Side-chain preferences of a nanobody against a Streptomyces DUF2267 protein

An arginine sitting beside a patch of leucine, valine and alanine side chains is the most distinctive residue at this site on the target, a DUF2267 domain-containing protein from Streptomyces. The rest of the site is made of helical surface and polar loops.

Target sequence: MDVSLDTFLTEVTERAGYDRPQQGARAVRNVLEVLGAHLVGDDRTDLAAVLPEGCGQLLTASEPASEPLTPASFVEAVADRSDEDLAEARREIDAVLPALAAVADDALLRRLLTQLPPGHAGLFGCTDPG

Starting nanobody (VHH): QLQLVESGGGLVQPGGSLRLSCEASGSTFSSYNMAWYRQAPGKQRELVAWIRSEGNTKYADSVKGRFTISRDNAKNTVYLQMNSLRPEDTAIYYCAAIPSFGDEDDDHWGKGTPVTVSS

The predicted pose of the binder on its target:
């Protein structure tokens, strides 16, 4: 159903163990902007529609990427956006993607995983689609 | 532009209580996360507690169980109830308003209210 922005940001903050509210907000911005640059068409639009207010705009904030998103390049892209080390970028991804998976229905999540190269299911906290 | 004014600080004996208030004006208070920070002499400013617009809260470990943050969106005010005060709680306490997706440079700060806990 509808997940408020406060609930979503709280979930991210708790998953990451962040102490400051800005850390959760930064994590959401960094991860969704990278993810959105690698999604196209109805999958991106449908994801934006289920996300809390303000989060959908983050999916369209960046120029479309020209290179495939692998799990390793995902971490690198997030680190580059935030000028953070790879460990912190992974912490952000591990907090945001499972929280996002909790608000998307199964059909949408499977579509997203099909659009991305293999290996991303674990980042969302799920098993690979069958 | 959002303006924040703290009040309620003062001198109190160990084990005592104080209630800090921070009143906001000039902008939509209900859309901000609100926080209390403190800075003791010679130390870096540290986060004490914060509360999201819908009421979710978080506390520094050093104050859990003793301090309570709350907000009244109708009065544009955030509070910090401080109980069982200790000398190490002595600091200037600052109110902050934090946009949901802003950078740290987008935070709004009050001027602070001093709290001294001393025998």
């Amino acid at each position: 159903m509808d997940v408020s922005l406060d609930t979503f940001l709280t979930e991210v903050t708790e998953r990451a163990g962040y102490d400051r509210p800005q850390q959760g907000a930064r994590a959401v911005r960094n991860v969704l902007e990278v993810l959105g640059a690698h999604l196209v068409g109805d999958d991106r639009t449908d994801l934006a529609a289920v996300l809390p207010e303000g989060c959908g705009q983050l999916l369209t904030a960046s120029e479309p990427a020209s290179e495939p998103l692998t799990p390793a390049s995902f971490v690198e892209a997030v680190a580059d956006r935030s000028d953070e080390d790879l460990a912190e970028a992974r912490r952000e991804i591990d907090a945001v993607l499972p929280a996002l998976a909790a608000v998307a229905d199964d059909a949408l999540l499977r579509r997203l995983l099909t659009q991305l190269p293999p290996g991303h299911a674990g980042l969302f906290g799920c098993t690979d689609p069958g | 532009q959002l303006q924040l004014v703290e009040s309620g600080g003062g001198l109190v004996q160990p084990g005592g209580s104080l209630r800090l208030s921070c009143e906001a004006s000039g902008s939509t208070f209900s859309s901000y996360n609100m926080a209390w920070y403190r800075q003791a002499p010679g130390k870096q400013r540290e986060l004490v507690a914060w509360i999201r617009s819908e009421g979710n809260t978080k506390y520094a470990d050093s104050v859990k169980g003793r301090f309570t943050i709350s907000r009244d969106n109708a009065k544009n005010t955030v509070y910090l109830q401080m109980n069982s005060l200790r000398p190490e709680d002595t600091a200037i306490y600052y109110c902050a308003a934090i946009p949901s997706f802003g950078d740290e440079d987008d935070d709004h700060w009050g001027k602070g209210t001093p709290v001294t806990v001393s025998s």

Residues are numbered sequentially along each chain, not by an antibody scheme. All structures and binding effects here are computed predictions, and none is an experimental measurement. Every mutation is in the nanobody, and each variant is compared with the parent sequence, meaning the best design up to that point.

1. W50I ranks far lower than the starting design, which remains the parent. W50 in CDR2 lies against target T13 and P21 and hydrogen bonds to the backbone of target D19. The isoleucine variant cannot be placed reliably on the target, so it has no new contacts to inspect. A short, branched side chain probably cannot cover the surface that the flat indole ring does.

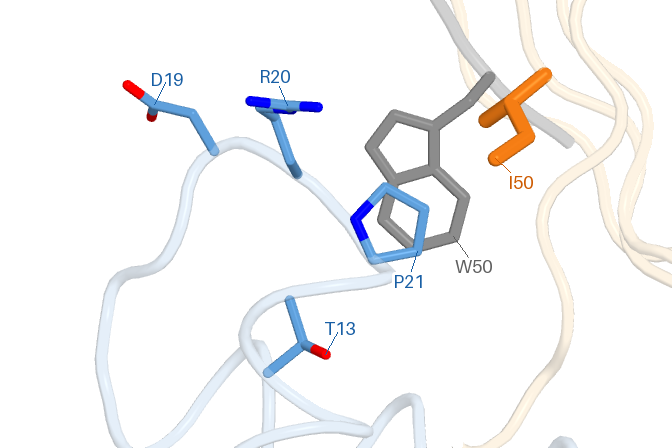
W50I beside target T13, D19, R20 and P21, with the old side chain in gray, the new one in orange and target residues in blue. Only one of the repeated predictions is pictured each time, with dashes for its possible hydrogen bonds; the text goes by what most predictions agree on, which may be fewer bonds.

2. N56H comes out ahead in the prediction and enters the parent sequence. In CDR2, N56 both touches and hydrogen bonds to T10 on a target helix. Histidine keeps the packing and gives up the hydrogen bond. The contacts alone do not explain the gain, though a ring may offer the threonine a broader surface than an amide does.

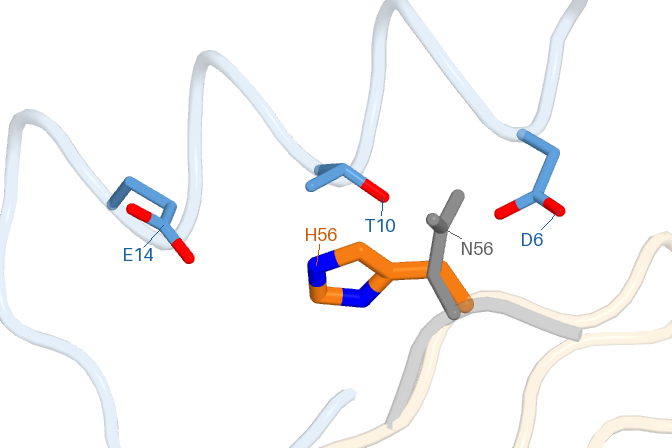
N56H with target D6, T10 and E14.

3. G102A is predicted to diminish binding, so glycine stays. This CDR3 glycine only grazes target Q22 and R29, and alanine makes no lasting contact. Elsewhere, nanobody W50 picks up target T13 and nanobody F101 picks up target L9, but the salt bridge from nanobody D103 to target R29 disappears. The added methyl group may shift a loop that relies on glycine's backbone freedom.

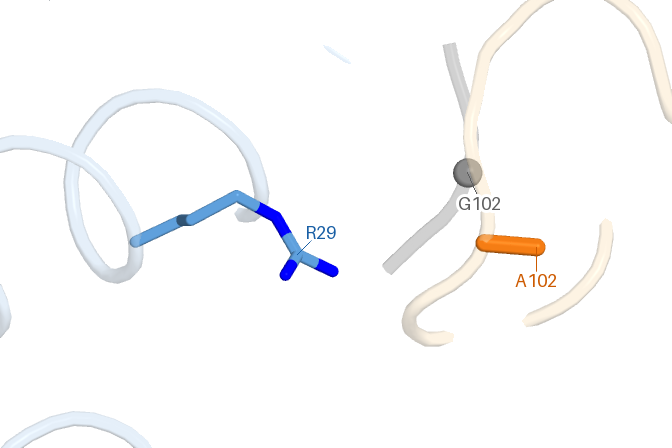
G102A near target R29.

4. With H56G, the modelled interaction gets much weaker, and histidine is retained. Glycine removes the ring that rests on target T10, and the complex has no dependable predicted arrangement. Asparagine and histidine both reach that threonine, which suggests that side-chain contact matters here. Extra flexibility in CDR2 could add to the cost.

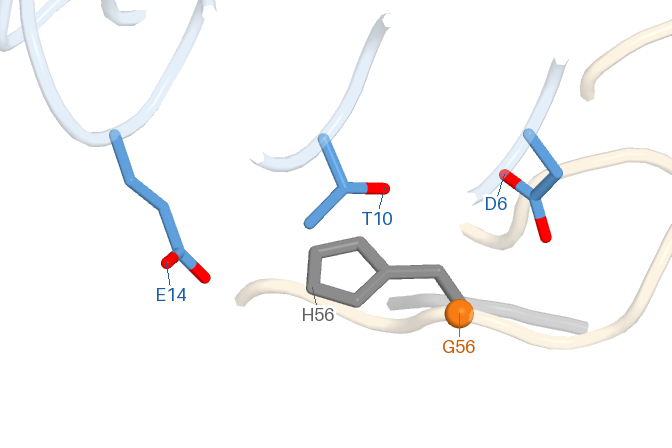
H56G shown with target D6, T10 and E14.

5. K58Y ranks about level with the parent and is not carried forward. K58 in CDR2 hydrogen bonds to the backbone of target Y18. Tyrosine instead hydrogen bonds to and leans against target D19, while nanobody framework residue L47 loses contact with target R20. This looks like an even trade between long, polar-tipped side chains that reach the same target loop.

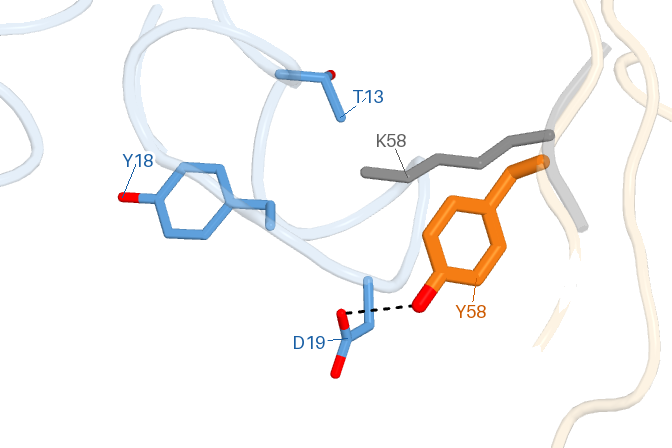
K58Y alongside target T13, Y18 and D19.

6. W50E is computed to be strongly unfavorable and is dropped. The parent's tryptophan covers target P21 and bonds to the backbone of target D19, whereas the glutamate variant yields no trustworthy complex. A carboxylate offers little surface to a proline and cannot donate a hydrogen bond. Partly burying a charge near target D19 is probably costly as well.

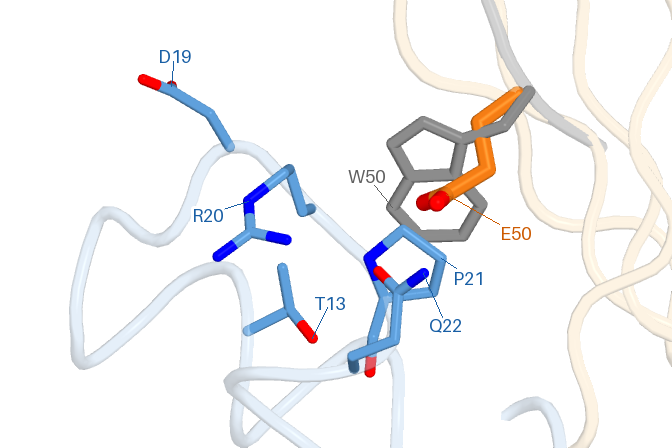
W50E overlaid on the parent pose, with target T13, D19, R20, P21 and Q22.

7. W50M comes out far behind in the prediction, leaving tryptophan in place. No reliable binding geometry emerges to show whether anything replaces the contacts with target D19 and P21. Methionine is hydrophobic and fairly long, but flexible and without a ring. Together with isoleucine, it suggests that hydrophobicity alone is not enough at this position.

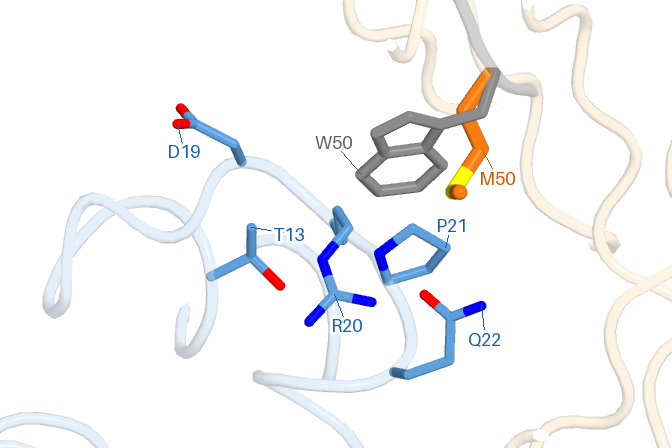
W50M overlaid on the parent pose, near target T13, D19, R20, P21 and Q22.

8. E54Y ranks much lower, and the parent keeps glutamate. E54 in CDR2 hydrogen bonds to target S4 and lies against target D6, which it also bonds through a backbone interaction. Tyrosine removes the pairing of like charges with that aspartate, yet the variant's placement becomes uncertain. The likely reading is that glutamate's fit and its bond to the serine outweigh the repulsion, or that a bulky ring does not suit this turn.

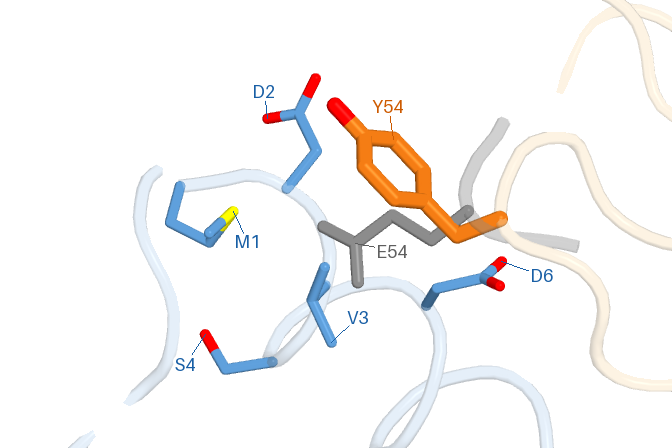
E54Y with target M1, D2, V3, S4 and D6.

9. F101L is predicted to boost binding and joins N56H in the parent sequence. F101 in CDR3 occupies the hydrophobic patch, touching target L5, A25, V28, G54 and L58. Leucine keeps all of these except A25. In this model, the backbone hydrogen bond to target R29 comes from nanobody G102 instead of position 101. Nanobody S100 also gains contact with target L5, and framework Y37 gains a hydrogen bond to target Q22. The smaller side chain may let the surrounding nanobody surface settle closer.

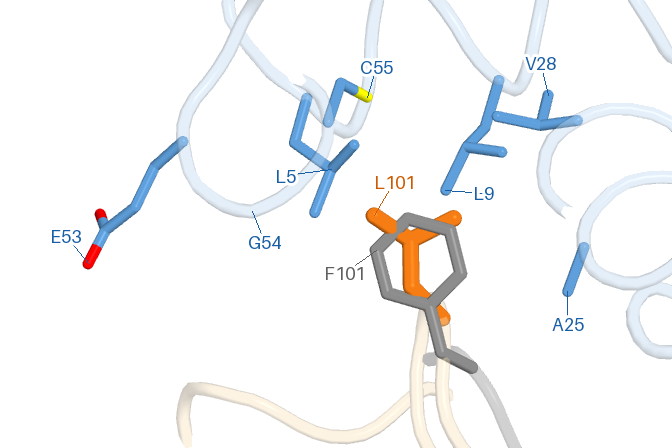
F101L among target L5, L9, A25, V28, E53, G54 and C55.

10. W50Y leaves predicted binding essentially unchanged, so the parent keeps W50. Tyrosine still covers target P21 but lacks the bond to the backbone of target D19. Nearby, nanobody S53 gains a hydrogen bond to target D6, and nanobody R52 loses one to the backbone of target L9. Set against isoleucine, glutamate and methionine, this suggests that an aromatic face on the proline matters more than tryptophan's hydrogen bond.

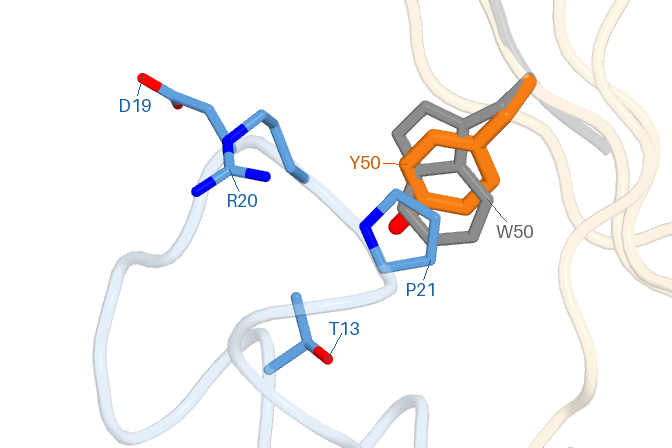
W50Y next to target T13, D19, R20 and P21.

11. D103W makes the modelled interaction much weaker and is discarded. In the current parent, this CDR3 aspartate only brushes target R29, and the tryptophan variant has no credible docked position. So light a contact does not explain so large a loss. Possible causes are the removal of negative charge near the arginine or a large ring disturbing the loop.

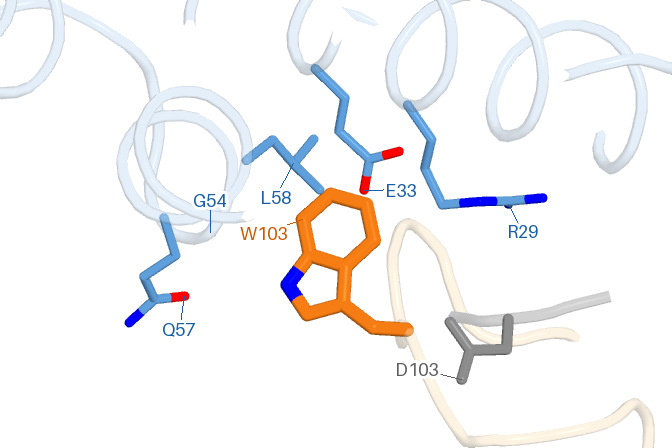
D103W overlaid on the parent pose, with target R29, E33, G54, Q57 and L58.

12. S53G ranks higher and is carried forward with N56H and F101L. Serine and glycine make the same backbone hydrogen bond to target D6, so the contacts give no direct explanation. Glycine may let this part of CDR2 adopt a less strained shape next to the target helix.

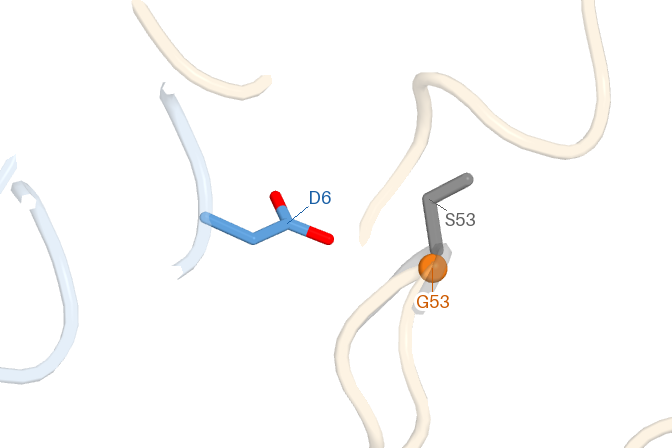
S53G beside target D6.

13. S100R is computed to be roughly neutral and is not adopted. S100 in CDR3 touches target L5. Arginine keeps that contact, extends to target L9 and forms a salt bridge with target D6. The cost of ordering a long side chain and stripping water from the charges may cancel the benefit, a reminder that added contacts need not improve a prediction.

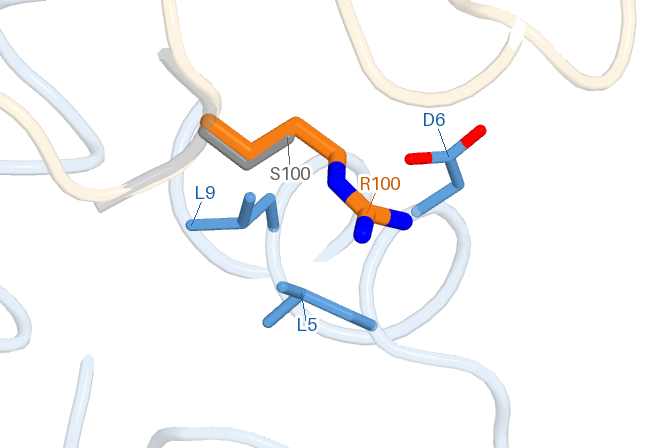
S100R with target L5, D6 and L9.

14. K58L is predicted to diminish binding sharply, and lysine stays. Leucine's side chain cannot reproduce the hydrogen bond to the backbone of target Y18, and the variant finds no well-defined position on the target. Since tyrosine is tolerated, positive charge seems dispensable. A branched, wholly nonpolar group is probably a poor neighbour for this polar loop.

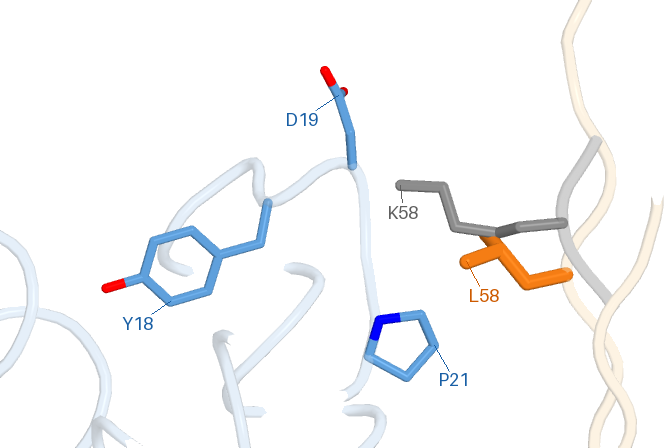
K58L near target Y18, D19 and P21.

15. L101V falls far behind in the prediction, so leucine is kept. In the current parent, L101 nestles among target L5, V28, G54 and L58 and makes a backbone hydrogen bond to target R29. The valine complex is too uncertain to read. Valine is shorter and branches next to the backbone, so it likely cannot reach into the patch as leucine and phenylalanine do.

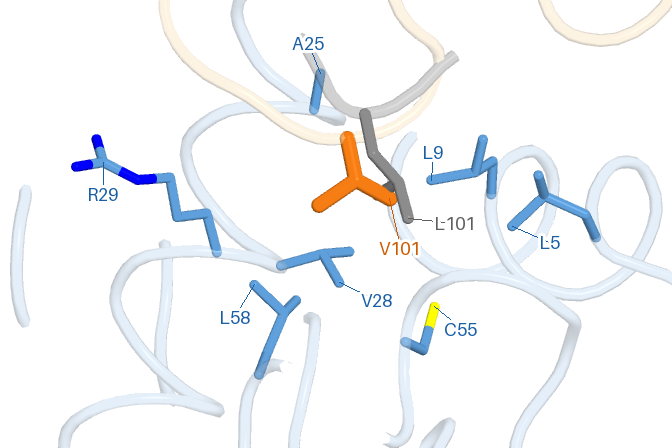
L101V among target L5, L9, A25, V28, R29, C55 and L58.

16. K58G ranks lower, and the parent is unchanged. Glycine loses the bond to the backbone of target Y18 and makes no persistent contact of its own, while nanobody I98 loses contact with target P21. The penalty is smaller than for leucine. This suggests that leaving the space empty costs less than filling it with an unsuitable nonpolar group.

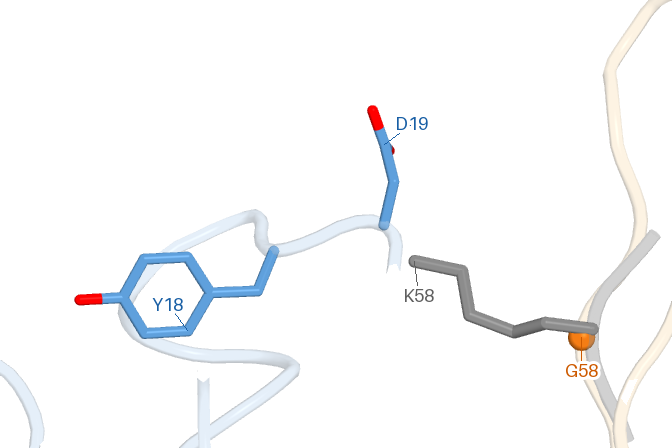
K58G with target Y18 and D19.

17. L101E is computed to be highly unfavorable and is set aside. The parent's leucine sits against target L5, V28, G54 and L58, but no convincing complex is predicted with glutamate. Its length is similar, so the likelier problem is placing a charge against a nonpolar surface, even with target R29 close by.

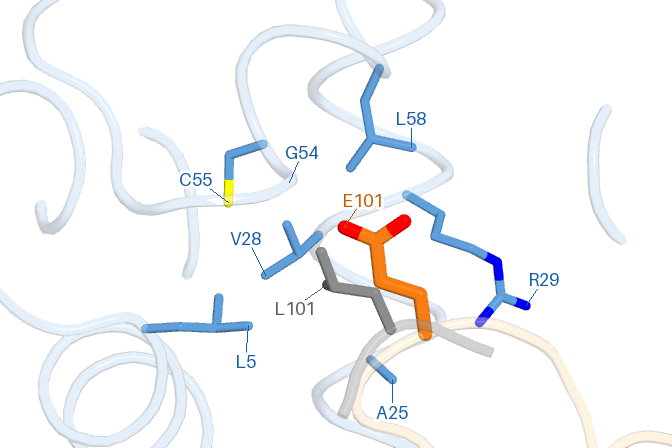
L101E overlaid on the parent pose, with target L5, A25, V28, R29, G54, C55 and L58.

The best design of the series is N56H+F101L+S53G. It ranks far higher than the starting nanobody, and its interface is predicted with moderate confidence.

Final sequence: QLQLVESGGGLVQPGGSLRLSCEASGSTFSSYNMAWYRQAPGKQRELVAWIRGEGHTKYADSVKGRFTISRDNAKNTVYLQMNSLRPEDTAIYYCAAIPSLGDEDDDHWGKGTPVTVSS

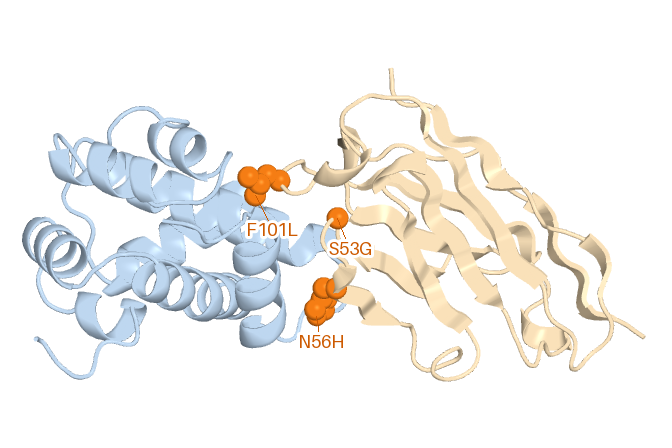
The whole final complex, with the target in pale blue, the nanobody in pale orange and the side chains that differ from the start as orange spheres.

In CDR3, the predictions favor a hydrophobic side chain at position 101 that reaches the patch around target L5, V28 and L58. Leucine does better than phenylalanine, while valine and glutamate do far worse. Next to it, they favor keeping G102, whose backbone bonds to target R29, and D103. Position 100 accepts serine or arginine.

In CDR2, they favor an aromatic ring at 50 against target P21, glycine at 53, glutamate at 54 by target S4, and histidine at 56 on target T10. Position 58 does best with a long side chain that can hydrogen bond to the target loop at Y18 and D19, either lysine or tyrosine.

Other nanobody contacts in the final model are untested by mutation. R52 hydrogen bonds to target T10 and T13, E104 forms a salt bridge with target R20, and Y37 and D107 hydrogen bond to target Q22.

The changes to avoid, going by these predictions, are a non-aromatic residue at 50, glycine at 56, leucine or glycine at 58, a short or acidic side chain at 101, alanine at 102, and a bulky aromatic in place of the acid at 54 or 103.